# Designing a minibinder for ribosomal protein bL21

The target is bL21, a protein of the large subunit of the bacterial ribosome. Its site is a surface of strands and neighbouring loops, mixing hydrophobic and charged side chains. An 86-residue minibinder meets it with its second and third helices and the loop between them. All structures here are computed models, and the outcomes are predictions drawn from them, not measurements.

Target sequence: MEAVVRTGGKQYLIKEGDRILIEKTGSDVGTEIRFDDILMISDNKKILSDPSELKSFKVSAKVLSNDKGKKLKVFKFRRRQNSKTLNGHRQSYQTVEITSISKGKKK

Starting binder: SLLEEIRRLLRELERARERRERRRAERLIMELYRAMRRYLGGVFVGELDGYDPRASGEARVFRLADSAIREARRVLREAEEAERHQ

Each mutant is built on and compared with the baseline, the best design so far.

## 1. Y33R, S56P and R60H

How do these mutations alter the way the binder recognises the target?

Prediction: Recognition worsens greatly.

In the binder's second helix, Tyr33 covers target Val4, Gln11 and Leu13. Loop residue Ser56 touches target Pro51, and Arg60, in the third helix, hydrogen-bonds to the target backbone at Ile38, Leu39 and Ser49. None of the replacements holds a steady contact, and the binder shifts. Histidine probably lacks arginine's reach, though all three mutations may contribute.

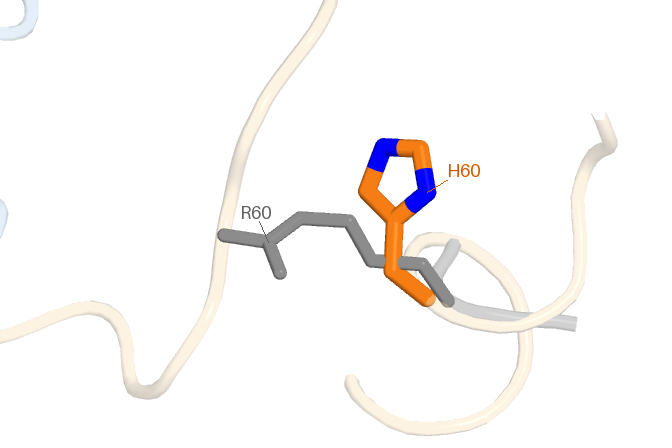
R60H, with the old binder laid onto the new pose: the old side chain is gray and the new one orange, while target residues, blue in close-ups, are too distant to draw here. These views use one predicted model apiece and draw its polar contacts as dashes; some don't hold up in repeat predictions, and the text doesn't count them.

## 2. L40W and E47W

In what direction, if any, would these mutations move binding?

Prediction: No direction; it stays about where it is.

In the binder's loop, Glu47 forms a salt bridge with target Lys10, whereas Trp47 lies against Gly9 and Lys10. Packing may compensate for the lost charge pair, or that pair may matter little. Binder position 40, in the second helix, hardly meets the target with either residue.

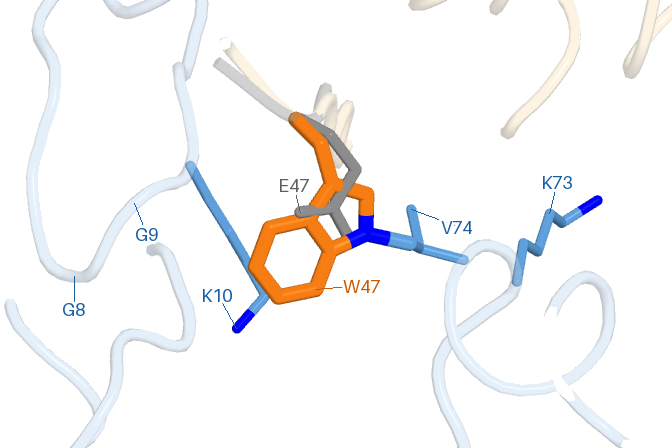
E47W with target Gly8, Gly9 and Lys10.

## 3. R22F and R37Q

Should I expect these second-helix mutations to leave binding intact, or change it?

Prediction: Leave it essentially intact.

Binder Arg22 hydrogen-bonds to target Ser49 and pairs with Asp50, while binder Arg37 pairs with target Asp18. Their replacements only graze the target, so both salt bridges appear dispensable here. Removing Arg37 may also relieve repulsion from target Lys15.

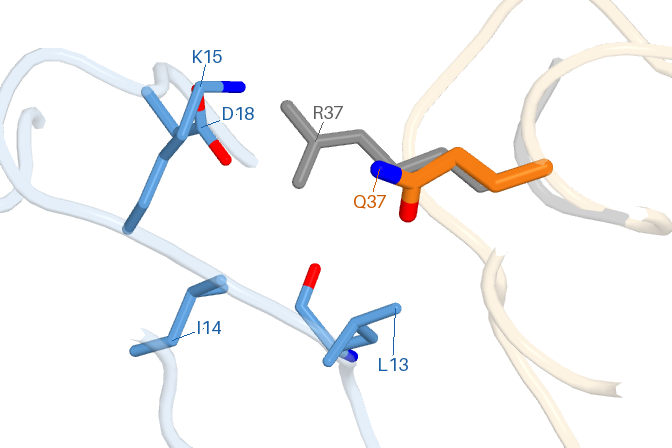
R37Q with target Leu13, Lys15 and Asp18.

## 4. G46W and L48Y

Do these loop mutations make the binder weaker?

Prediction: No, binding is about unchanged.

Binder Trp46 keeps glycine's backbone hydrogen bond to target Gln11 and adds packing against Val4, Gln11 and Tyr12. Binder Tyr48 engages Gln11 but gives up leucine's contacts with target Arg6 and Gly9. Gains and losses plausibly cancel.

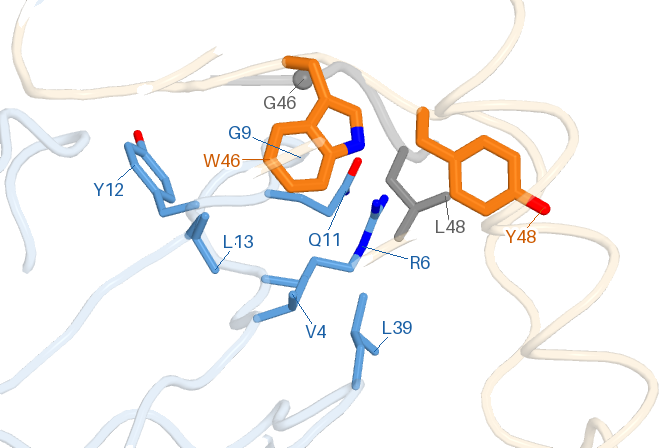
G46W and L48Y with target Val4, Arg6, Gly9, Gln11 and Tyr12.

## 5. E26F, E47T and A82I

How do these mutations alter recognition of the target?

Prediction: Recognition worsens sharply.

Glu26, in the binder's second helix, rests on target Met40 and Ile47 and hydrogen-bonds to Ser49. Phenylalanine packs more widely but cannot make that bond. Binder Thr47 loses the salt bridge to target Lys10, and Ile82, in the third helix, reaches target Phe75. The pose shifts, perhaps to accommodate the ring at 26.

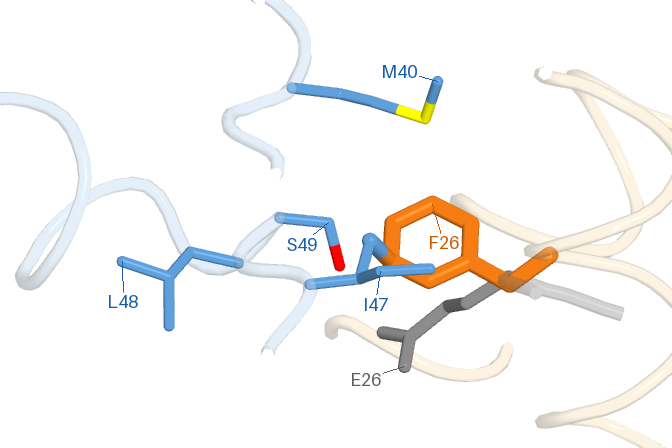
E26F with target Met40, Ile47, Leu48 and Ser49.

## 6. Y33L, G42R and A68W

Which way, if at all, would these mutations move binding?

Prediction: Upward.

Binder Leu33 keeps tyrosine's packing against target Leu13 but releases Val4 and Gln11. In the third helix, where Ala68 has no steady contact, Trp68 both packs against and hydrogen-bonds to target Gln11. The indole may take over tyrosine's polar role while leucine suits its greasy neighbour. Binder loop position 42 has no lasting contact before or after. All three mutations enter the baseline, with the credit unassigned.

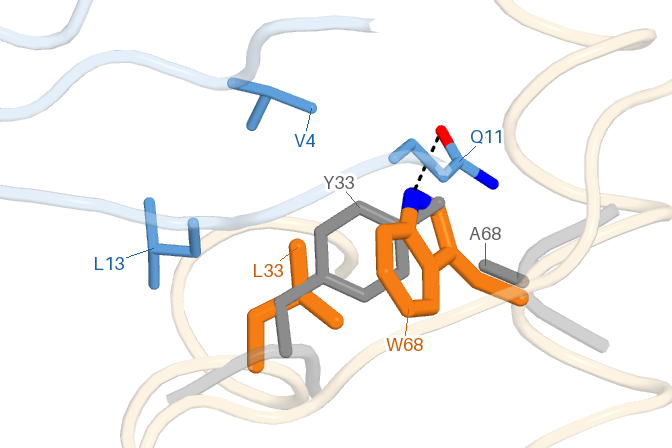
Y33L and A68W with target Val4, Gln11 and Leu13.

## 7. E26W and A55M

Should I expect binding to survive these mutations unchanged?

Prediction: No, it changes for the worse.

Like glutamate, binder Trp26 contacts target Met40 and hydrogen-bonds to Ser49, but nearby binder Arg22 loses its hold on Ser49 and Asp50. In the loop, Met55 loses alanine's light touch on target Pro51. Both mutants with a ring at 26 fare poorly, so bulk there may be unwelcome even when the hydrogen bond survives.

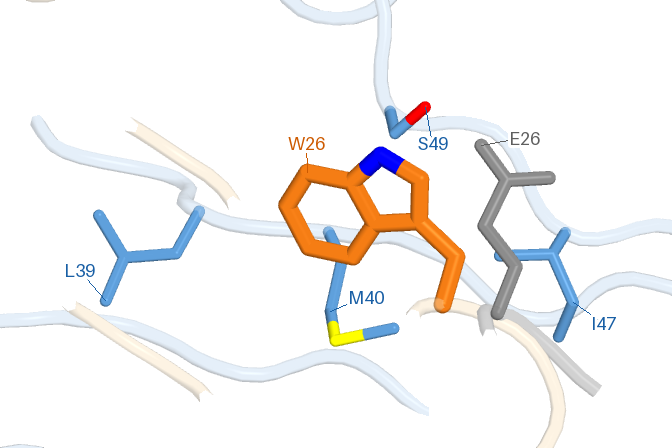
E26W with target Leu39, Met40, Ile47 and Ser49.

## 8. R34H, V45L and R54L

Do these mutations weaken the binder?

Prediction: Yes, by a large margin.

In the second helix, His34 trades arginine's salt bridge with target Glu2 for a hydrogen bond, loses Ser42 and touches Leu13. In the loop, Val45 sits on target Lys10 and Tyr12, whereas Leu45 moves to Gln11 and Leu13. Binder Val43 leaves target Tyr12 and Asp18, suggesting a displaced loop. Binder Leu54 loses only a faint contact with target Pro51.

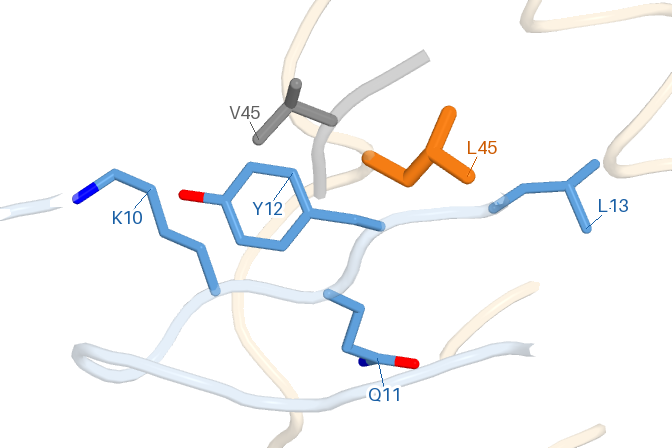
V45L with target Lys10, Gln11, Tyr12 and Leu13.

## 9. I29E and R54W

What do these mutations do to recognition?

Prediction: Recognition worsens.

Ile29, in the binder's second helix, packs against target Met40, which Glu29 scarcely reaches. A carboxylate is probably a poor partner for that nonpolar side chain. Binder position 54 merely brushes target Pro51 with either residue, so its role is unclear.

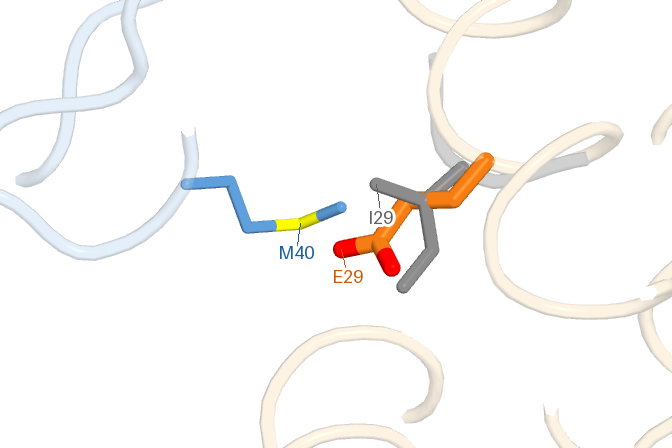
I29E with target Met40.

## 10. R37K and R60F

In what direction, if any, would these mutations move binding?

Prediction: Steeply downward.

Binder Lys37 preserves the salt bridge to target Asp18. Binder Phe60 still touches target Leu39, but its ring cannot donate arginine's hydrogen bonds to the backbone of Ile38, Leu39 and Ser49. Together with the histidine mutant, this points to Arg60 as an anchor, although neither tests it alone.

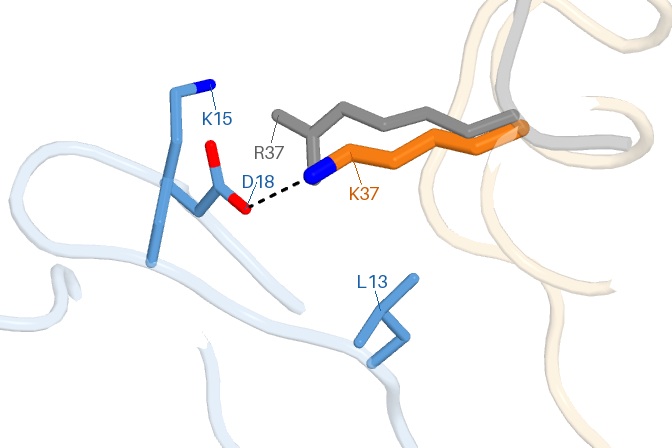
R37K with target Leu13, Lys15 and Asp18.

## 11. V43I and L48D

Should I expect these loop mutations to leave binding intact, or change it?

Prediction: Change it, for the worse.

Binder Ile43 keeps valine's contacts with target Asp18 and Ile20 but loses Tyr12. Binder Asp48 gains a salt bridge to target Arg6 while losing leucine's backbone hydrogen bond to it. Since the mutant with tyrosine at 48 holds level, the difficulty may be the cost of stripping water from a charge, or the altered fit at 43.

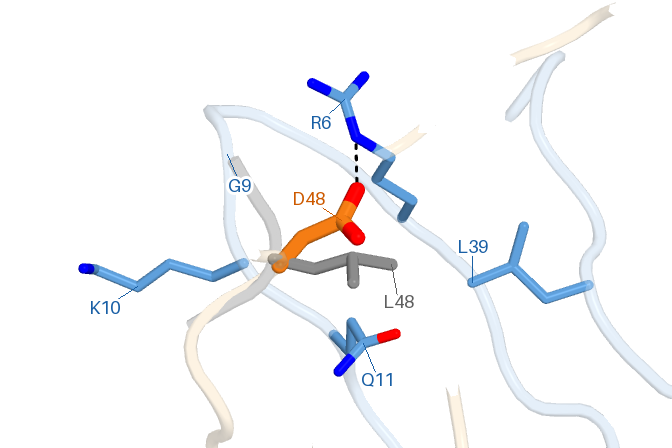
L48D with target Arg6, Gly9, Gln11 and Leu39.

## 12. R37L and A55L

Do these mutations make the binder weaker?

Prediction: Yes, much weaker.

Binder Leu37 exchanges the salt bridge with target Asp18 for packing against Leu13. Yet the glutamine mutant loses that bridge without evident cost, so it is an incomplete explanation. Binder Leu55, like alanine, only skims target Pro51. Elsewhere, binder Val43, Glu47 and Tyr51 lose contacts, hinting at an unsettled loop.

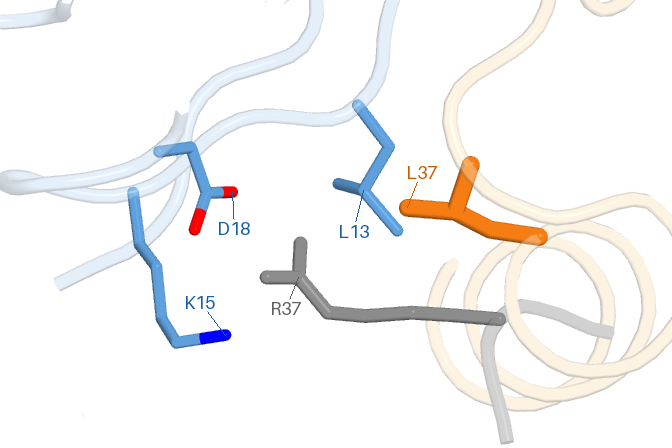
R37L with target Leu13, Lys15 and Asp18.

## 13. V45L and A55Y

How do these loop mutations alter recognition?

Prediction: Recognition worsens greatly.

Binder Leu45 again gains a backbone hydrogen bond to target Gln11 and abandons Lys10 and Tyr12, while binder Glu47 loses Lys10 too. Compact, beta-branched valine may fit this strand better. Binder Tyr55 remains marginal at target Pro51, yet every enlargement at 55 accompanies a decline that its own contacts do not explain.

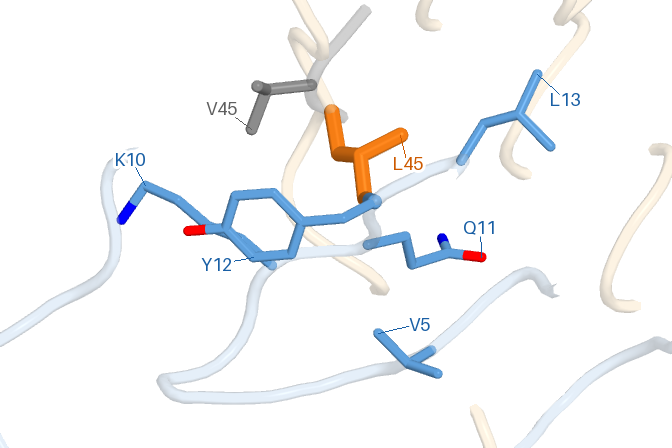
V45L with target Lys10, Gln11 and Tyr12.

## 14. G57L and L64I

Which way, if at all, would these third-helix mutations move binding?

Prediction: Upward.

Binder Gly57 offers a backbone hydrogen bond to target Asp50; Leu57 instead packs against Ser49 and Asp50. Leucine adds surface and may also steady the helix. Binder Ile64 keeps target Leu39 but lets go of Met40. The gain comes even though binder Arg22 loses its salt bridge. Both mutations join the baseline.

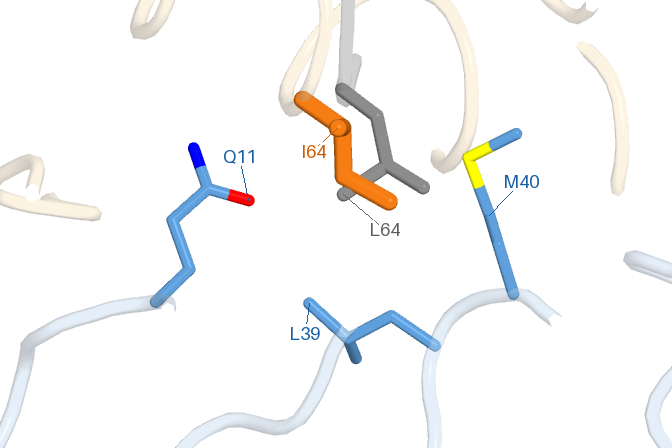
L64I with target Gln11, Leu39 and Met40.

## 15. R27K and E47K

Should I expect these mutations to preserve binding, or change it?

Prediction: Preserve it, more or less.

In the binder's second helix, Lys27 lies against target Ile47 just as arginine does. Binder Lys47 loses the salt bridge to target Lys10 and makes only glancing contact. With tryptophan also tolerated, that bridge seems optional, and the threonine mutant's decline probably has another cause.

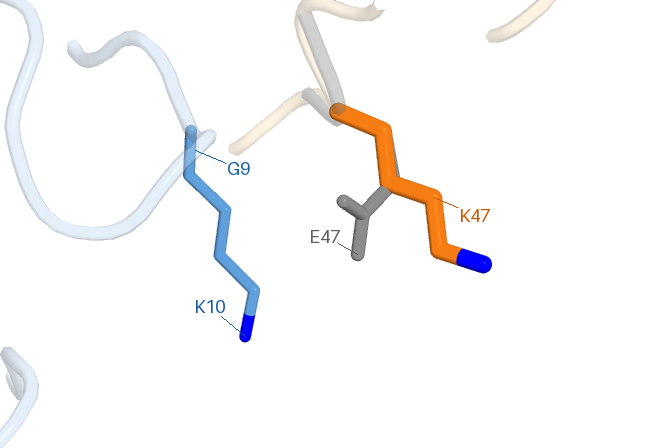
E47K with target Gly9 and Lys10.

## 16. Y51D and E71D

Do these mutations make the binder weaker?

Prediction: No, stronger.

Binder loop residue Tyr51 rests on target Arg6 and Leu39. Asp51 instead forms a salt bridge with Arg6, which may outweigh the lost packing and the like charge of nearby target Asp37. Binder position 71, in the third helix, has no steady contact either way, so Y51D is the likelier contributor, though it is not isolated. Both mutations are kept.

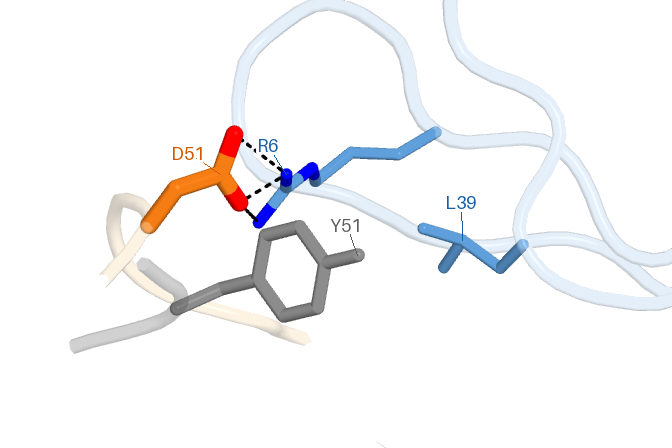
Y51D with target Arg6 and Leu39.

## The resulting design

The best design carries Y33L, G42R, Y51D, G57L, L64I, A68W and E71D. It is predicted to bind far better than the starting binder, and its interface is modelled with confidence.

Final binder: SLLEEIRRLLRELERARERRERRRAERLIMELLRAMRRYLGRVFVGELDGDDPRASLEARVFRIADSWIRDARRVLREAEEAERHQ

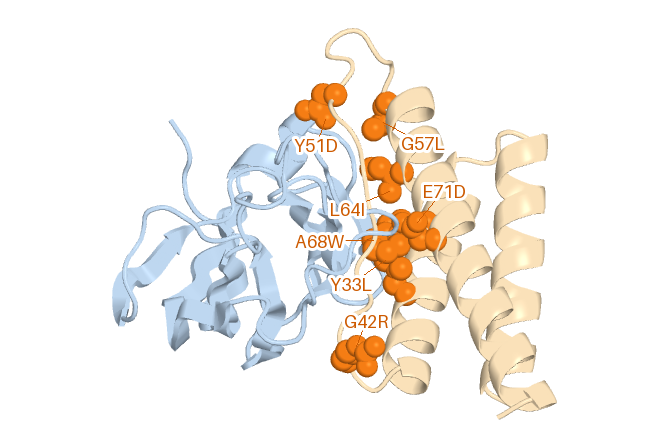
The whole final complex, with the target pale blue, the binder pale orange and side chains that differ from the start shown as orange spheres.

## What this target wants

The predictions favor nonpolar side chains on the binder's second helix: Ile29 against target Met40, Leu33 against Leu13, and Met30 spanning both. Beside them, binder Glu26 bonds to target Ser49 and Arg34 pairs with Glu2.

In the binder's loop, they favor compact valines at 43 and 45 along target Tyr12, backbone hydrogen bonds from positions 46 and 48 to target Gln11 and Gly9, and an aspartate at 51 facing Arg6. In the third helix, they favor Leu57 against target Ser49 and Asp50, the long reach of Arg60 to the target backbone, and Trp68 against Gln11. Salt bridges from binder positions 22 and 47 appear optional.

They disfavor rings at binder positions 26 and 60, acids at 29 and 48, leucine at 45, and residues larger than alanine at 55. Because mutations always come in groups, each of these preferences remains an inference.